# Minibinder replacements against a mycobacterial polyketide cyclase family protein

The binder covers the N-terminal β-strand of its target and the helical surface beside it. The binder's second strand pairs with that strand through backbone hydrogen bonds, while its first helix lies against the target's C-terminal helix. The target is a Mycobacteriaceae protein annotated as polyketide cyclase / dehydrase and lipid transport.

Target sequence: MASIETSRIIDASQKNVWDVVADPRKFEQWNTLHTRWEGEPPRELALGSQVTEVVSIMKIPNTVTFTAVAFEPPNQVSLAGKGTGGMNVALTFSVAPDGDSKSIATITVDVAGALLFGPMGKRVEKTLVAELVASLDNIAAML

Starting binder sequence: MARRLTISVRLTNGTRVTYRQEADSDEELREARAVRRAELLAFNADGRIDPDSYRESFEFLRR

All structures and outcomes here are in silico predictions, with binding judged from a model's score for the interface and never measured. Each mutant is compared with the parent, the best design up to that point.

## The strand ends and the binder helix

The first mutant changes binder Thr15 to His, near the start of the pairing strand, where the threonine rests against target Arg8. It scores far below the parent. The model cannot place this binder reliably, so the cause is uncertain, although an imidazole ring may be too bulky for the site.

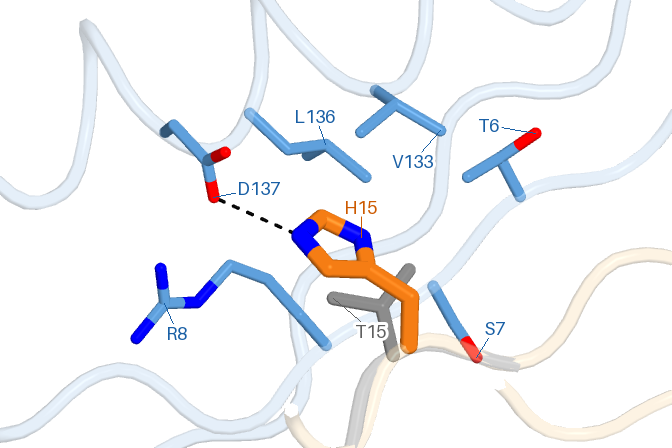
Thr15 to His beside target Arg8, Val133 and Asp137, with the old side chain in gray, the new one in orange and target residues in blue. These views use one predicted model apiece and draw its polar contacts as dashes; the text goes by what most predictions agree on, which may be fewer bonds.

Three replacements in the binder helix come next: Arg36 to Leu, Glu39 to Phe and Phe43 to Ile. Arg36 forms a salt bridge with target Glu125, Glu39 grazes Lys122, Glu125 and Lys126, and Phe43 covers Val129, Ala130 and Val133. Predicted affinity is lower. Phe39 settles against the three residues the glutamate grazed, but Leu36 has no lasting contact and Ile43 keeps only Val129. The lost charge pair and reduced hydrophobic cover may outweigh the new packing.

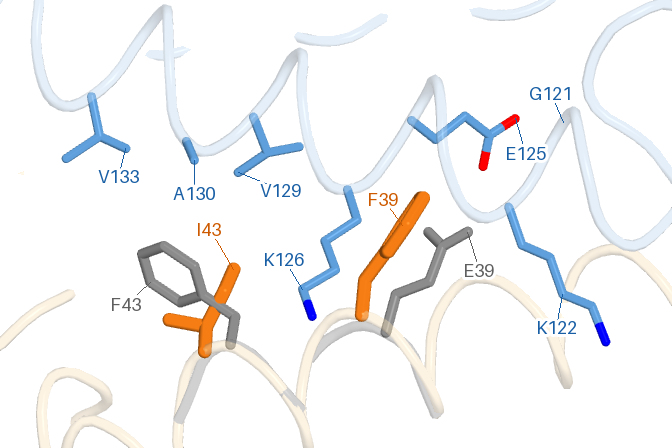
Glu39 to Phe and Phe43 to Ile, with target Lys122, Glu125, Lys126, Val129, Ala130 and Val133.

Another mutant combines Thr15 to Asn, Thr18 to Asn and Phe43 to Val. In the parent, Thr15 meets target Arg8, the Thr18 backbone pairs with Glu5, and Phe43 spans the hydrophobic patch around Val129. The mutant is markedly inferior by the score. Asn15 adds a hydrogen bond to target Asp137 and Asn18 adds one to Glu5, while Val43 reaches only Ala130. Asparagine is a poor strand former and valine covers less than phenylalanine, so any of the three could contribute.

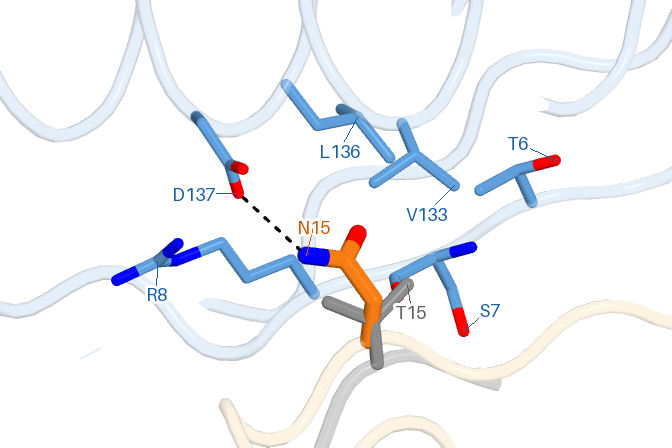
Thr15 to Asn, with target Arg8, Val133 and Asp137.

Asn13 to Tyr, Glu22 to Asn and Glu39 to Tyr are tested together. Binder Asn13 brushes target Arg8 and Asp137, the Glu22 backbone bonds to Met1, and Glu39 lightly touches Lys122, Glu125 and Lys126. This mutant is predicted to bind much worse. No dependable binding arrangement emerges, leaving no contacts from which to assign a cause.

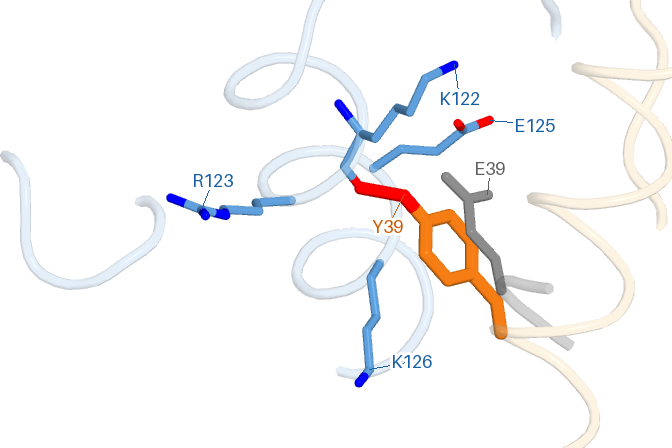
Glu39 to Tyr, with target Lys122, Arg123, Glu125 and Lys126.

Arg36 to Leu is then made alone, at the binder residue that pairs its charge with target Glu125. The mutant scores below the parent. Leucine finds no stable partner on the target, which suggests that the salt bridge matters and that its loss could account for the earlier helix triple's result.

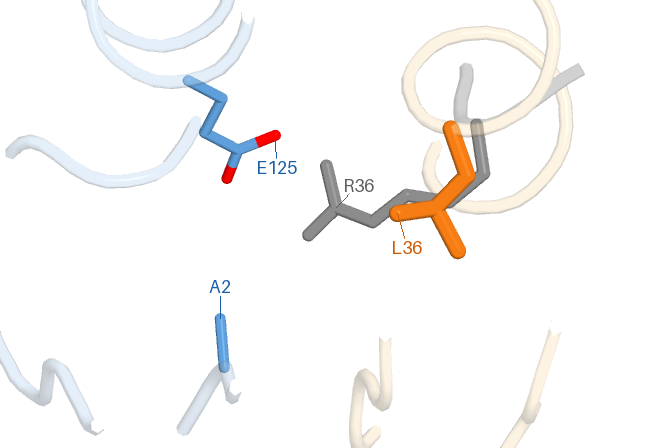
Arg36 to Leu, with target Ala2 and Glu125.

## Along the paired strand

Binder Tyr19 lies against target Ile4, and the next replacement is Tyr19 to Leu. Predicted affinity is higher, and this mutant becomes the parent. Leucine keeps the Ile4 contact, and binder Val17 now meets target Thr6. A compact aliphatic side chain may fit between the strand and the target helix more easily than a phenol ring.

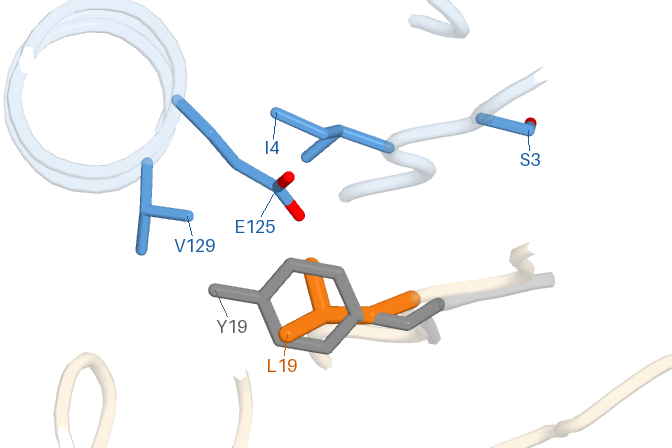
Tyr19 to Leu, with target Ser3, Ile4, Glu125 and Val129.

Glu22 to Ile alters the far end of the binder strand, where the backbone hydrogen bonds to target Met1. The result is inferior by the score. Ile22 only skims Met1 and the backbone bond is gone, so the pairing probably frays at this end.

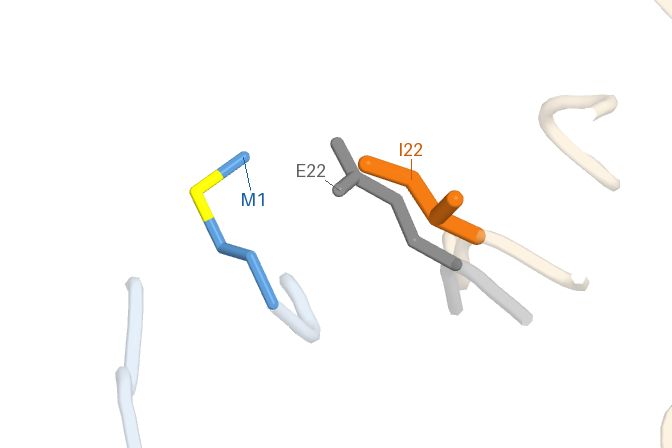
Glu22 to Ile beside target Met1.

The adjacent replacement, Gln21 to Phe, changes a binder residue that leans on target Phe117. The mutant scores about level with the parent and is not kept. The ring makes only a glancing contact with target Met1, and binder Glu22 loses its backbone bond there. In this setting the added hydrophobic surface appears to find little to cover.

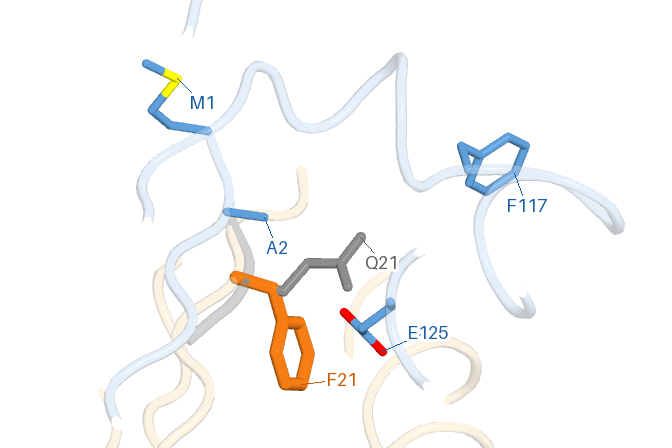
Gln21 to Phe, with target Met1, Ala2, Phe117 and Glu125.

Gly14 to Leu, Arg16 to Ser and Arg20 to Ser all fall on the binder strand. Gly14 grazes target Ser7, the Arg16 backbone pairs with Ser7, and Arg20 both pairs with Ser3 and forms a salt bridge with Glu5. Predicted affinity is far lower. Both serines retain their backbone bonds, and Leu14 gains contacts with target Arg8 and Ile9. However, the Glu5 salt bridge disappears, as do the contacts of binder Leu11 with Val133 and Asn13 with Asp137. Lost charge and a distorted turn are both plausible causes.

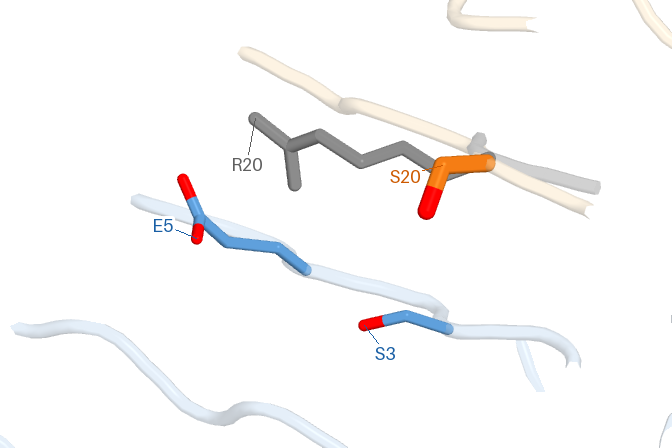
Arg20 to Ser, with target Ser3 and Glu5.

Thr18 to Ile follows, at a binder position that engages target Glu5 through its backbone. The mutant is predicted to bind better and is carried forward with Leu19. Isoleucine preserves the backbone bond and also packs against Glu5, while binder Gln21 comes to rest on target Ala2. The likely advantage is a β-branched side chain that favors a strand and is large enough to cover the glutamate's methylene groups.

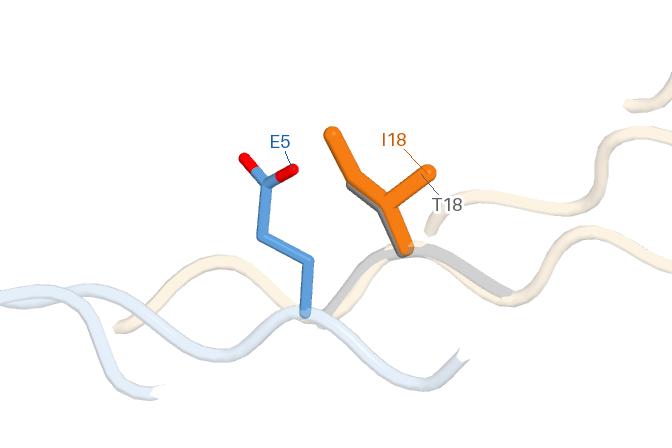
Thr18 to Ile beside target Glu5.

## The turn and the contacts with Glu125, Ser7 and Glu5

The next mutant carries Asn13 to Ser, Glu28 to Asp and Arg36 to Gly. Binder Asn13 lies in loose contact with target Arg8 and Asp137, Glu28 brushes Phe117, and Arg36 packs against Glu125 as well as pairing with its charge. It scores well below the parent. None of the shorter residues holds a target contact, and binder Arg48 loses a salt bridge to Asp137. The result fits a role for Arg36, and glycine may also destabilize the helix, but the individual effects cannot be separated.

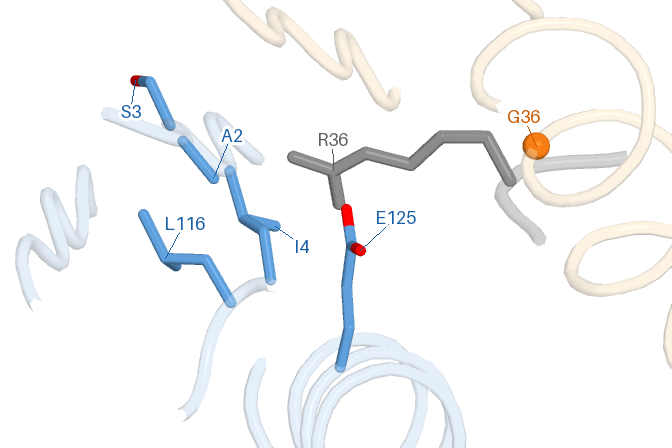
Arg36 to Gly, with target Ala2, Ile4, Leu116 and Glu125.

Arg16 to Val replaces a binder residue whose backbone bonds to target Ser7. Predicted affinity is lower. That bond survives, so the local contacts do not explain the drop. Farther away, binder Gln21 leaves target Ala2 and Glu39 no longer packs on Glu125, which may reflect a small change in seating.

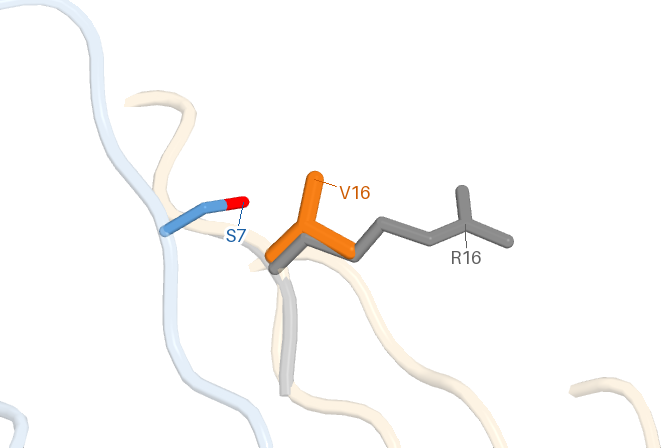
Arg16 to Val beside target Ser7.

Ile18 to Gly is made where the binder meets target Glu5 with both backbone and side chain. The mutant is greatly inferior by the score. The backbone bond remains, but the side-chain packing is lost and the binder shifts, separating Leu19 from target Ile4 and Thr15 from Arg8. Glycine probably makes the strand too flexible as well as leaving Glu5 uncovered.

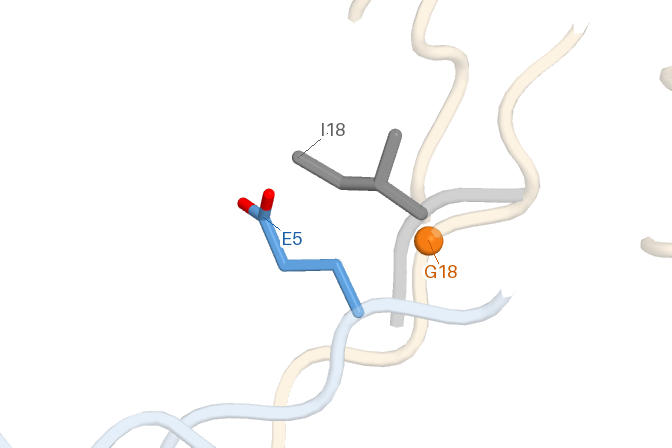
Ile18 to Gly beside target Glu5.

## The helix face and neighboring positions

Gln21 to Phe returns, now with Val35 to Ser and Glu39 to Ile. Binder Gln21 rests on target Ala2 and Val35 on Lys122, while Glu39 lies across Lys122, Glu125 and Lys126 and hydrogen bonds to the Lys126 backbone. The combination is superior by the score, and all three replacements enter the parent. Phe21 now sits against target Ala2, Gly113 and Phe117. Ser35 keeps the Lys122 contact and Ile39 packs on the same three residues as the glutamate, although Phe43 loses Ala130 and Val133.

Better burial of the Phe21 ring may help, as may placing a nonpolar residue over the hydrocarbon stems of the target's charged side chains. No single replacement can be credited, particularly since Phe21 alone made no clear difference in an earlier parent.

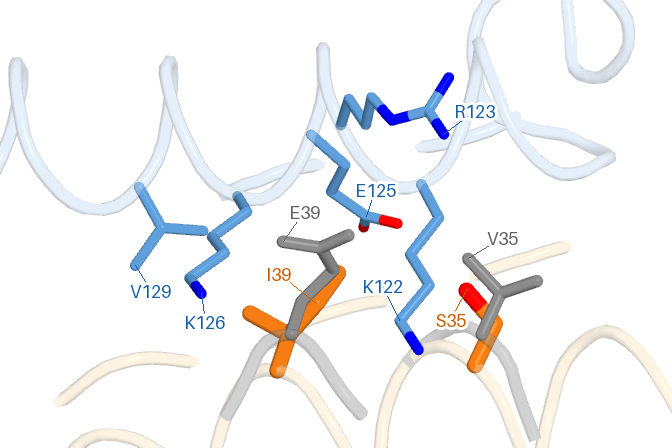
Glu39 to Ile and Val35 to Ser, with target Lys122, Glu125, Lys126 and Val129.

Thr12 to Pro lies in the loop before the pairing strand, where the binder's threonine has no persistent target contact. This mutant is predicted to bind worse. Proline makes no such contact either, and some packing is even gained elsewhere, so the interface offers no clear explanation. Its rigid backbone may strain the turn.

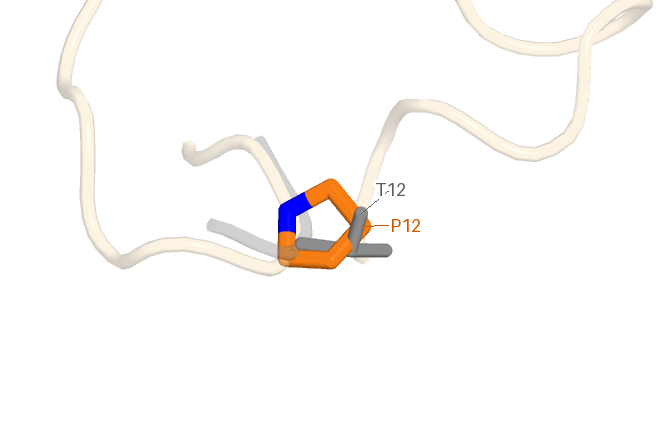
Thr12 to Pro, with no target residue near enough to be drawn.

Leu19 to Ala changes the binder side chain that lies on target Ile4. It scores far below the parent. Alanine hardly reaches Ser3 and Ile4, and contacts of binder Val17 with Thr6, Arg20 with Ser3 and Phe21 with Gly113 are lost. Taken with the tyrosine result, this suggests a site that needs filling and is best filled by a medium-sized hydrophobic residue.

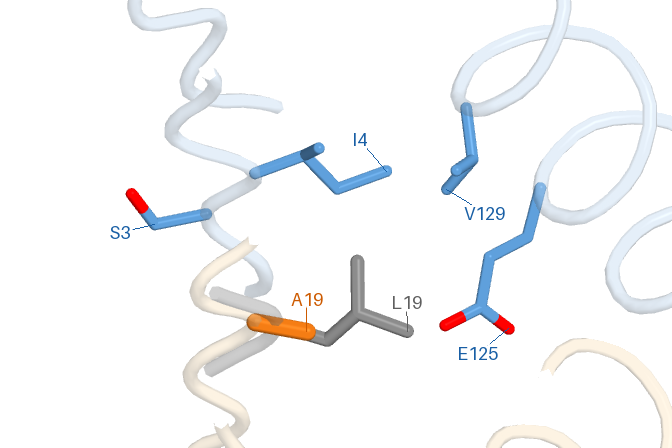
Leu19 to Ala, with target Ser3, Ile4, Glu125 and Val129.

## What the target favors

The best design carries Thr18 to Ile, Tyr19 to Leu, Gln21 to Phe, Val35 to Ser and Glu39 to Ile. It scores far above the starting binder, and its interface is predicted with confidence.

Final binder sequence: MARRLTISVRLTNGTRVILRFEADSDEELREARASRRAILLAFNADGRIDPDSYRESFEFLRR

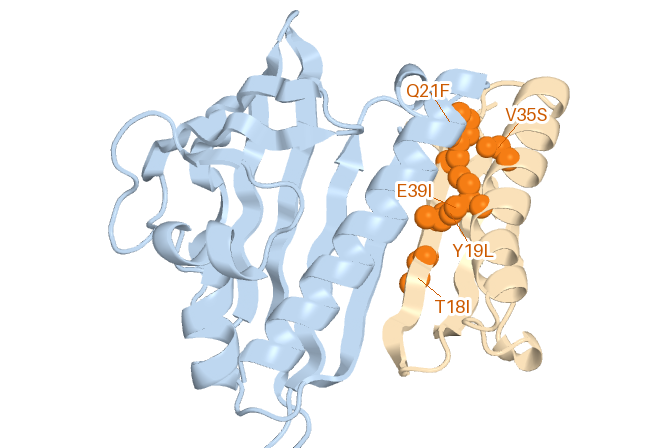
The final complex, with the target in pale blue, the binder in pale orange and side chains that differ from the start as orange spheres.

The predictions favor a continuous binder strand, with positions 16, 18, 20 and 22 hydrogen bonded to the backbone of target Ser7, Glu5, Ser3 and Met1. The clearest side-chain preferences are a β-branched hydrophobic residue at binder position 18, over target Glu5, and leucine at 19, against Ile4. Arg36 is favored opposite target Glu125, and Arg16 and Glu22 each score above their single replacements.

Other preferences rest on combined mutants and are less certain. These are Arg20 opposite target Glu5, an aromatic ring at binder position 21 near Phe117, Ser35 and Ile39 along Lys122 to Lys126, and Phe43 over Val129.

The predictions disfavor glycine or alanine in the middle of the binder strand, histidine at 15, proline at 12 and removal of the salt bridges to the target's glutamates. Extra hydrophobic surface appears useful only where it packs against the target and leaves the strand pairing and charge pairs intact.